Mutating a nanobody against an SNase-like nuclease

The target is an SNase-like nuclease from Rhodobacterales: MVKNCFIIGGRHVRNLVIVLLMGWAPIAAAEDHADNPYERYTAEVIRIIDGDTLEVRVELWPGLTASYSVRVRGIDAPERRGADCEEERAWGEEARQRAERLYDPESLVRLQNVEYDVYSGRVVADVLRWRSDRWLSFADEMIERGMAVEWYPDQDNILWCDLAQATI

The starting nanobody, numbered sequentially like the target: QVQLVESGGGLVQAGGSLRLSCAASGINFGAYAIAWYRQDPGKQRALVARIIGESVTVYDDSVKGRFTISRDNAKNTVHLQMNSLKPEDTAVYYCNARSIRNGRQYWGQGTQVTVSS

Folding the sequences together gives this model.
Amino acid sequence: MVKNCFIIGGRHVRNLVIVLLMGWAPIAAAEDHADNPYERYTAEVIRIIDGDTLEVRVELWPGLTASYSVRVRGIDAPERRGADCEEERAWGEEARQRAERLYDPESLVRLQNVEYDVYSGRVVADVLRWRSDRWLSFADEMIERGMAVEWYPDQDNILWCDLAQATI
Amino acid sequence: QVQLVESGGGLVQAGGSLRLSCAASGINFGAYAIAWYRQDPGKQRALVARIIGESVTVYDDSVKGRFTISRDNAKNTVHLQMNSLKPEDTAVYYCNARSIRNGRQYWGQGTQVTVSS
């Protein structure tokens, strides 16, 4: 399906001189944002692995389920395993426990913008839960509780031990 | 406007106790690592105790077992319970908040603790 979209400016000009911009190449391929069948999934939480990673179960087809390790997009949390110092390890365990209280096993979540990472064999996604009257973001909930920071792969690593042990 | 206000300092005999408090306005302590520092005349400020996350604490070796840091995020306050005080604990004590996100720091004005022999 191909969709064409034209945007014509000139909100204060009554003359349609802008119409004579027909020489402006129309967008040759209308941006078609076809519905991505992998854009949104309902998943069941199996367990919280750490403050930015959980395991979920997804029903892909009637009678066909799969489990995925999901890396929550846009955050980094202190490490539990492989932590560089005891303070980071302890902080990472608090983060895991907080996430588990909010996103407890057997509860449902929505996965959005799902990407498979071939190098790690994990899924990267936005993770949301429904609460009362709105969707809550896993990433936002962890950030506001001081259990994660905003982070993307093109940024330097978070030095959790330096944050925990910072001096003047 | 960010403001940290210390209280609870004063004069106490050796072996006694004090409870320092730090109240914050303009920031939410939950997103901060909170610490108490001390300063002796002519010296740099030195870490006494830090609390990060909900309950992860770090203490200077000289105060372990005697001092306890705690936080109450609902009241936006942090406390330092100082027990078994010694004359060498005499100093000005400062509250410090360090942002987990970007490392930005805020300092209180300090409170004097004096421990007499």

Every structure and every effect on binding described here comes from computation, not experiment.

Is V58G/R101Y expected to enhance or reduce affinity? In the binder, CDR2's V58 grazes target E87, and CDR3's R101 forms a salt bridge with target E150.

Result: Expected to reduce it greatly, so the starting design remains the running best. No reliable complex emerges. Tyrosine cannot replace the positive charge facing E150, which may matter, though glycine also removes a side chain.

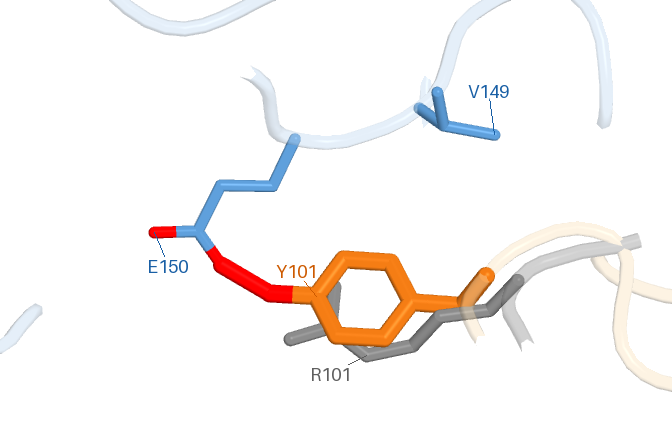
R101Y beside target V149 and E150, with the old side chain gray, the new one orange and target residues blue. Each close-up shows one of several predicted models, with close polar atoms joined by dashes; only those that persist from model to model count as bonds in the text.

What happens to predicted binding if we go with G30N/R101K? G30, in CDR1, brushes target R145 and G146, while binder R101 pairs with target E150.

Result: It improves, and this candidate becomes the running best. Lysine keeps the salt bridge, and N30 adds a faint contact with target E144. These small differences do not reveal which mutation helps.

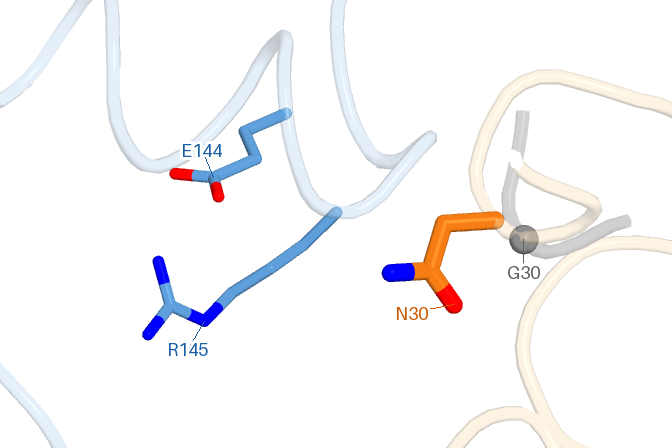
G30N beside target E144 and R145.

Does N30H/I100R make a weaker binder in the model? N30 skims target E144, R145 and G146, and CDR3's I100 nestles against target W91, G146 and V149.

Result: Yes, far weaker, with no dependable binding mode. Putting a charged arginine into a largely nonpolar patch is a plausible cause, but histidine may contribute.

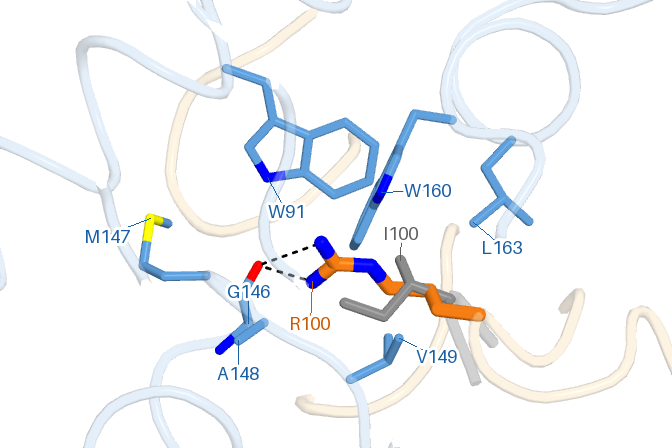
I100R among target W91, G146, V149 and L163.

If our budget covers only predicted improvements, does I52N/V58F qualify? Both sites are in CDR2, where I52 rests against target W91 and A164, and V58 against target E87.

Result: It doesn't; predicted binding drops sharply, and the placement becomes uncertain. Asparagine is probably too polar for the tryptophan surface, and phenylalanine may be too bulky.

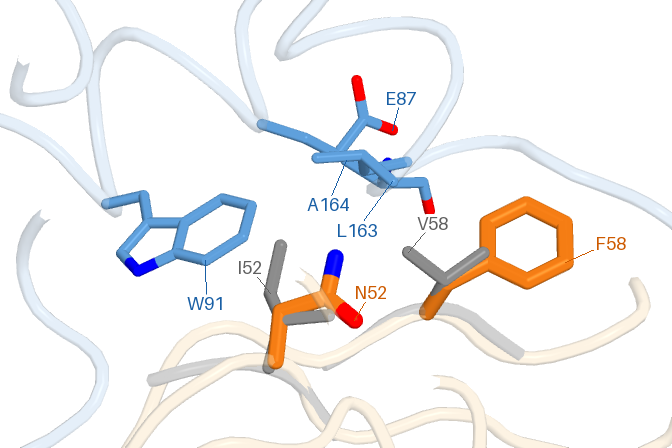
I52N/V58F laid onto the earlier pose, near target E87, W91 and A164.

Should we expect V56M/I100L to raise or lower affinity? CDR2's V56 lies against target A90 and E94, with a backbone hydrogen bond to E94. I100 sits against target W91, G146 and V149.

Result: Expect it to be much lower. The model cannot settle on a complex. Both replacements are hydrophobic, which suggests that shape also matters at one or both sites.

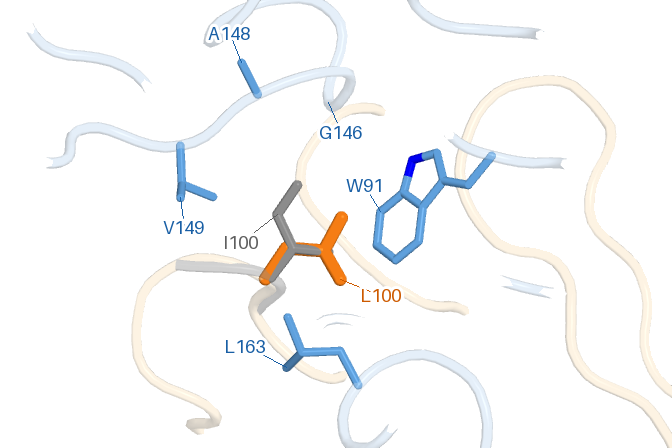
I100L laid onto the earlier pose, near target W91, G146 and V149.

How does modelled binding respond to V56N/R98Y? V56 meets the target helix at A90 and E94, while the binder's R98, in CDR3, only brushes target L163, A166 and I168.

Result: It gets much weaker, without a trustworthy docked structure. Asparagine may suit the helix contact poorly, though the effect of tyrosine cannot be separated out.

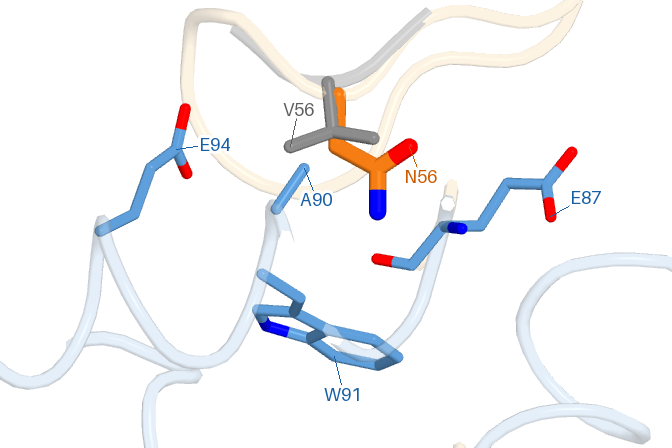
V56N laid onto the earlier pose, near target A90, W91 and E94.

Is the binder predicted to be weaker with N30F/V58G? N30 lightly contacts target E144 through G146, and V58 leans on target E87.

Result: Yes, weaker. F30 settles against target R145, binder N28 hydrogen-bonds to the target E144 backbone, and binder R50 forms a salt bridge with E87. G58, however, has no lasting contact, and that loss may outweigh the gains. Since a complex still forms with V58G, R101Y looks the likelier problem in the first candidate.

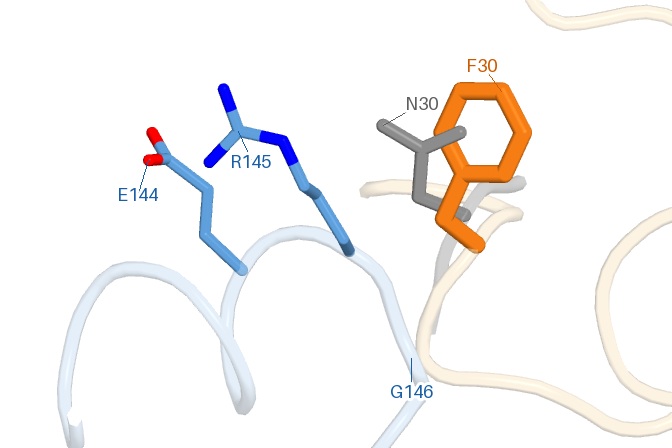
N30F beside target E144, R145 and G146.

Would I52M/G53Y earn a place on a budget reserved for predicted gains? I52 contacts target W91 and A164, and its neighbor G53 just reaches target W91, E94 and M147.

Result: It wouldn't; computed binding falls steeply, and no convincing complex appears. A tyrosine ring may not fit where glycine approaches the target, and methionine changes the adjacent packing too.

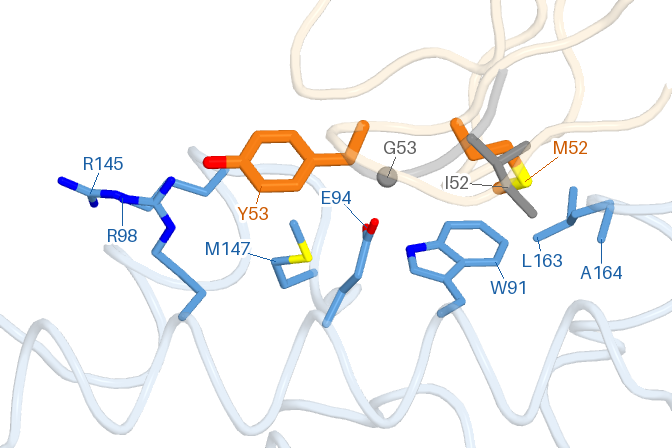
I52M/G53Y laid onto the earlier pose, near target W91, E94, M147 and A164.

Is I52V/G53S expected to help or hurt affinity? These smaller mutations alter the same pair, I52 against target W91 and A164, and G53 near target W91, E94 and M147.

Result: Expected to hurt it badly, again without a reliable placement. Perhaps this turn needs glycine's small size or backbone freedom, though the shorter valine could also be responsible.

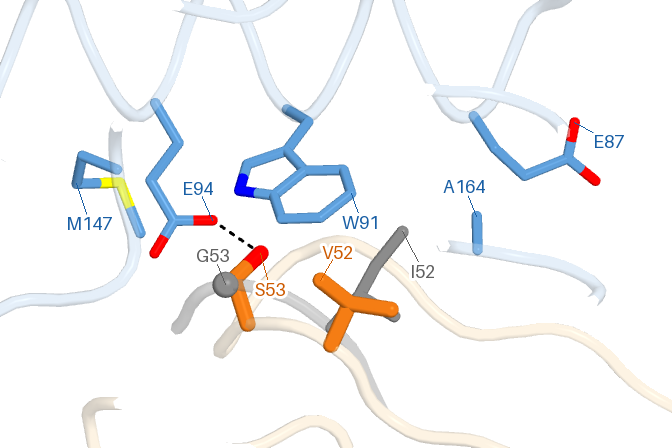
I52V/G53S near target W91, E94, M147 and A164.

What does R50Y/E54R do to predicted binding? In CDR2, R50 hydrogen-bonds to the target A166 backbone. E54 forms a salt bridge with target R98, lies against target M147 and bonds through its backbone to target E94.

Result: It becomes far weaker, and the model finds no firm arrangement. Reversing the charge at 54 would set arginine against arginine, a likely penalty whatever tyrosine does.

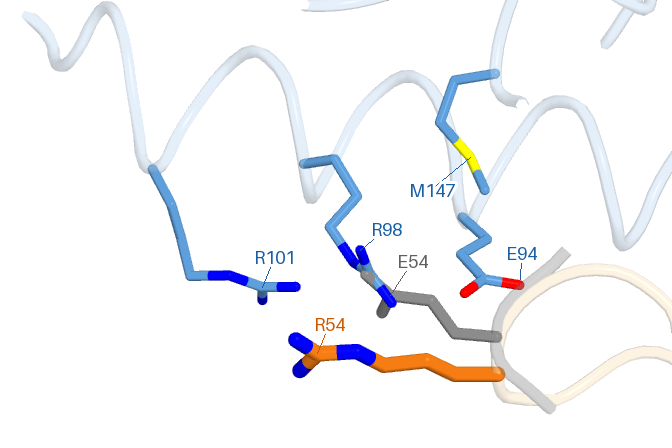
E54R near target E94, R98, R101 and M147.

Does V56Y/K101E weaken the modelled interaction? V56 sits against target A90 and E94, and K101 pairs with target E150.

Result: Yes, severely, leaving no credible bound structure. Glutamate would be expected to repel E150, and tyrosine may crowd the helix.

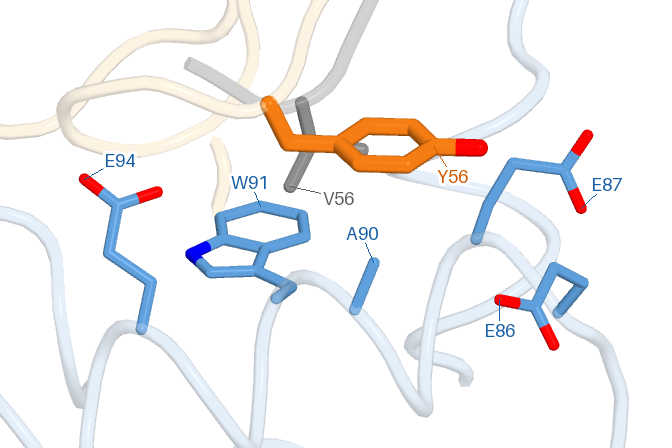
V56Y near target E87, A90, W91 and E94.

With funds only for predicted improvements, does A31T/I52V make the cut? CDR1's A31 grazes target G146, and I52 rests on target W91 and A164.

Result: It does; predicted binding goes up, giving a new running best. T31 lightly touches target I143, E144 and G146. V52 keeps both of isoleucine's partners, and binder V56 now reaches W91, perhaps because the shorter neighbor lets CDR2 sit closer. Valine is evidently tolerated here, which points to G53S as the earlier difficulty.

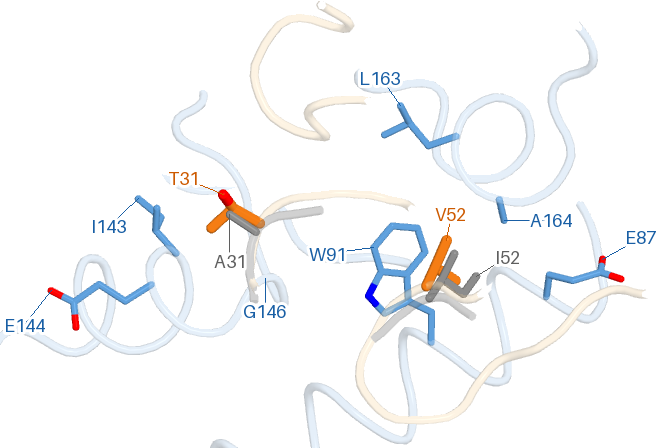
A31T/I52V near target W91, I143, E144, G146 and A164.

Is N30G/R50S expected to enhance or reduce affinity? N30 skims target E144 through G146. In the running best, R50 lies against target A164 and hydrogen-bonds to the target Q165 backbone.

Result: Expected to enhance it, so both mutations carry forward. The restored G30 brushes R145 and G146, and S50 hydrogen-bonds to the A164 backbone. The target's terminal I168 loses contact with binder Y37 but gains packing and a backbone hydrogen bond from binder R98. The small serine may let the target's tail settle more favorably.

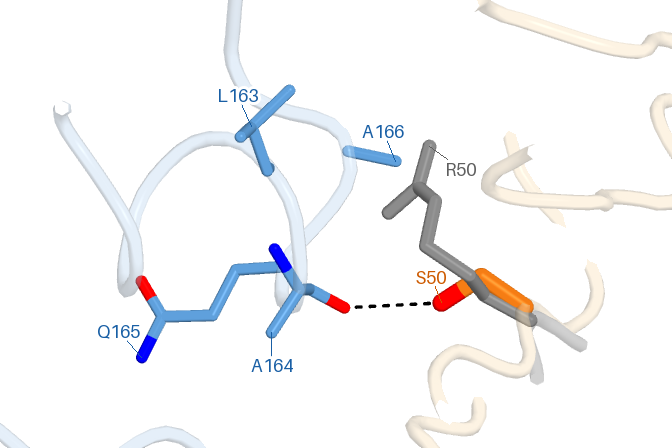
R50S beside target A164, Q165 and A166.

What happens to computed binding with T31A/V52I, which restores two starting residues? T31 now presses against target E144, and V52 against target W91 and A164.

Result: It gets much weaker. A31 makes only glancing contacts. I52 additionally reaches target L163, and binder E54 gains packing with target E94, but S50 loses its hydrogen bond and V58 its hold on target E87. Isoleucine may prop CDR2 away, although the two reversions are tested only together.

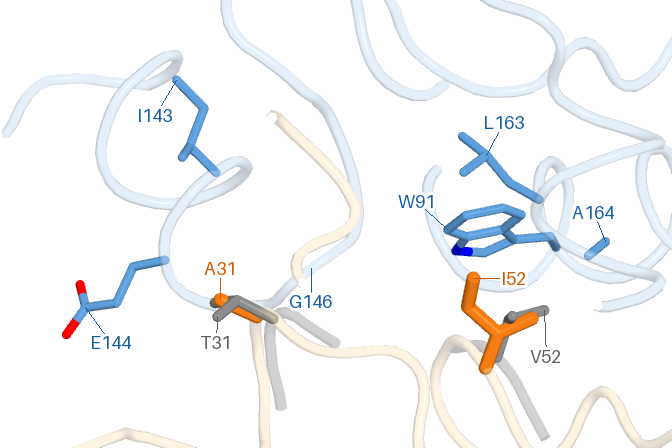
T31A/V52I near target W91, E144, L163 and A164.

Is S50D/V58I predicted to give a weaker binder? S50 hydrogen-bonds to the target A164 backbone, and V58 contacts target E87 and Q165.

Result: Yes, much weaker. The binder shifts, D50 merely grazes target A164 through A166, and I58 retains only E87. Binder R98 also lets go of target I168. Aspartate normally cannot donate a hydrogen bond as serine does, which may explain part of the loss.

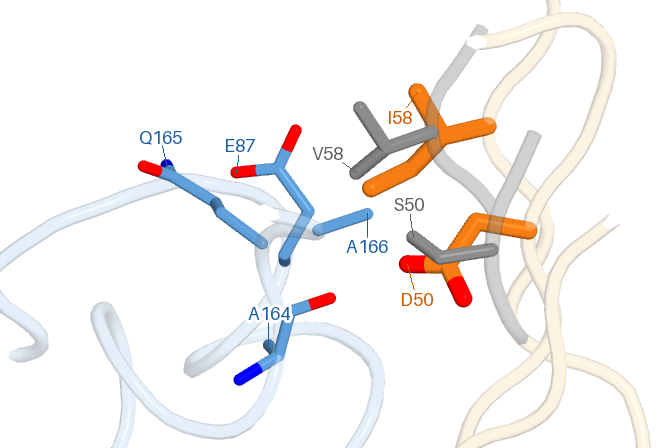
S50D/V58I near target E87, A164, Q165 and A166.

If we can afford only predicted gains, does V52A/V56L qualify? V52 touches target W91 and A164, while V56 spans target E87, A90, W91 and E94.

Result: It doesn't; modelled binding goes down sharply. A52 keeps only W91, and L56 trades A90 and E94 for A164. Binder G30 and Y37 gain hydrogen bonds to the target backbone, but S50 loses its own and V58 leaves E87. Redistributing bulk this way probably unseats CDR2.

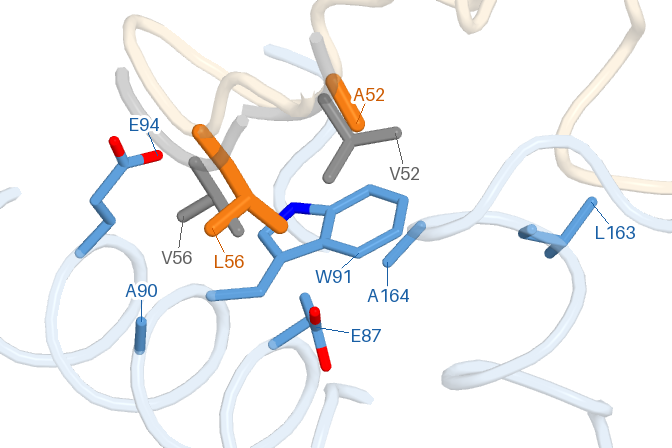
V52A/V56L near target E87, A90, W91, E94 and A164.

The best design overall is the N30G/R50S candidate, which differs from the start by A31T/R50S/I52V/R101K. Its interface is confidently modelled, and it is predicted to bind far better than the starting nanobody: QVQLVESGGGLVQAGGSLRLSCAASGINFGTYAIAWYRQDPGKQRALVASIVGESVTVYDDSVKGRFTISRDNAKNTVHLQMNSLKPEDTAVYYCNARSIKNGRQYWGQGTQVTVSS

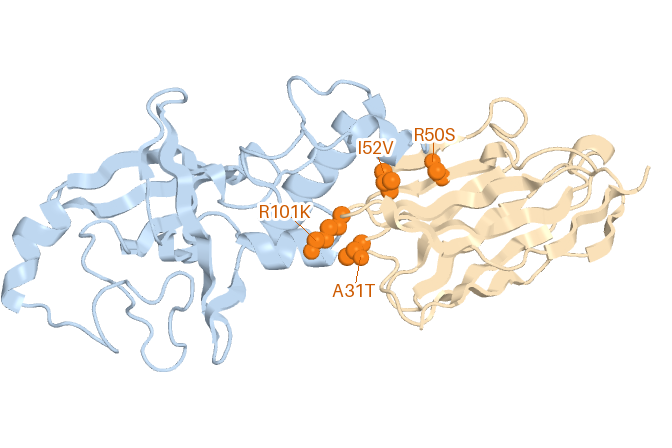
The final complex, with the target pale blue, the binder pale orange and side chains that differ from the start as orange spheres.

The predictions favor compact hydrophobic side chains around target W91: valines at binder 52 and 56, another at 58 against target E87 and Q165, and isoleucine at 100 against target W91, G146, V149 and L163. They keep glycine at 53, with binder E54 and S55 hydrogen-bonding to target E94.

Around that core, they favor an acid at binder 54 facing target R98, a positive residue at binder 101 facing target E150, and threonine at 31 against target E144. The target's tail is met by serine at 50, framework L47 and binder R98.

Because the mutations come in pairs, individual preferences remain inferences. Still, the predictions argue against reversing either salt-bridge charge, placing polar residues in the hydrophobic contacts around W91, putting an acid at 50, or adding bulk to the tightly fitted CDR2.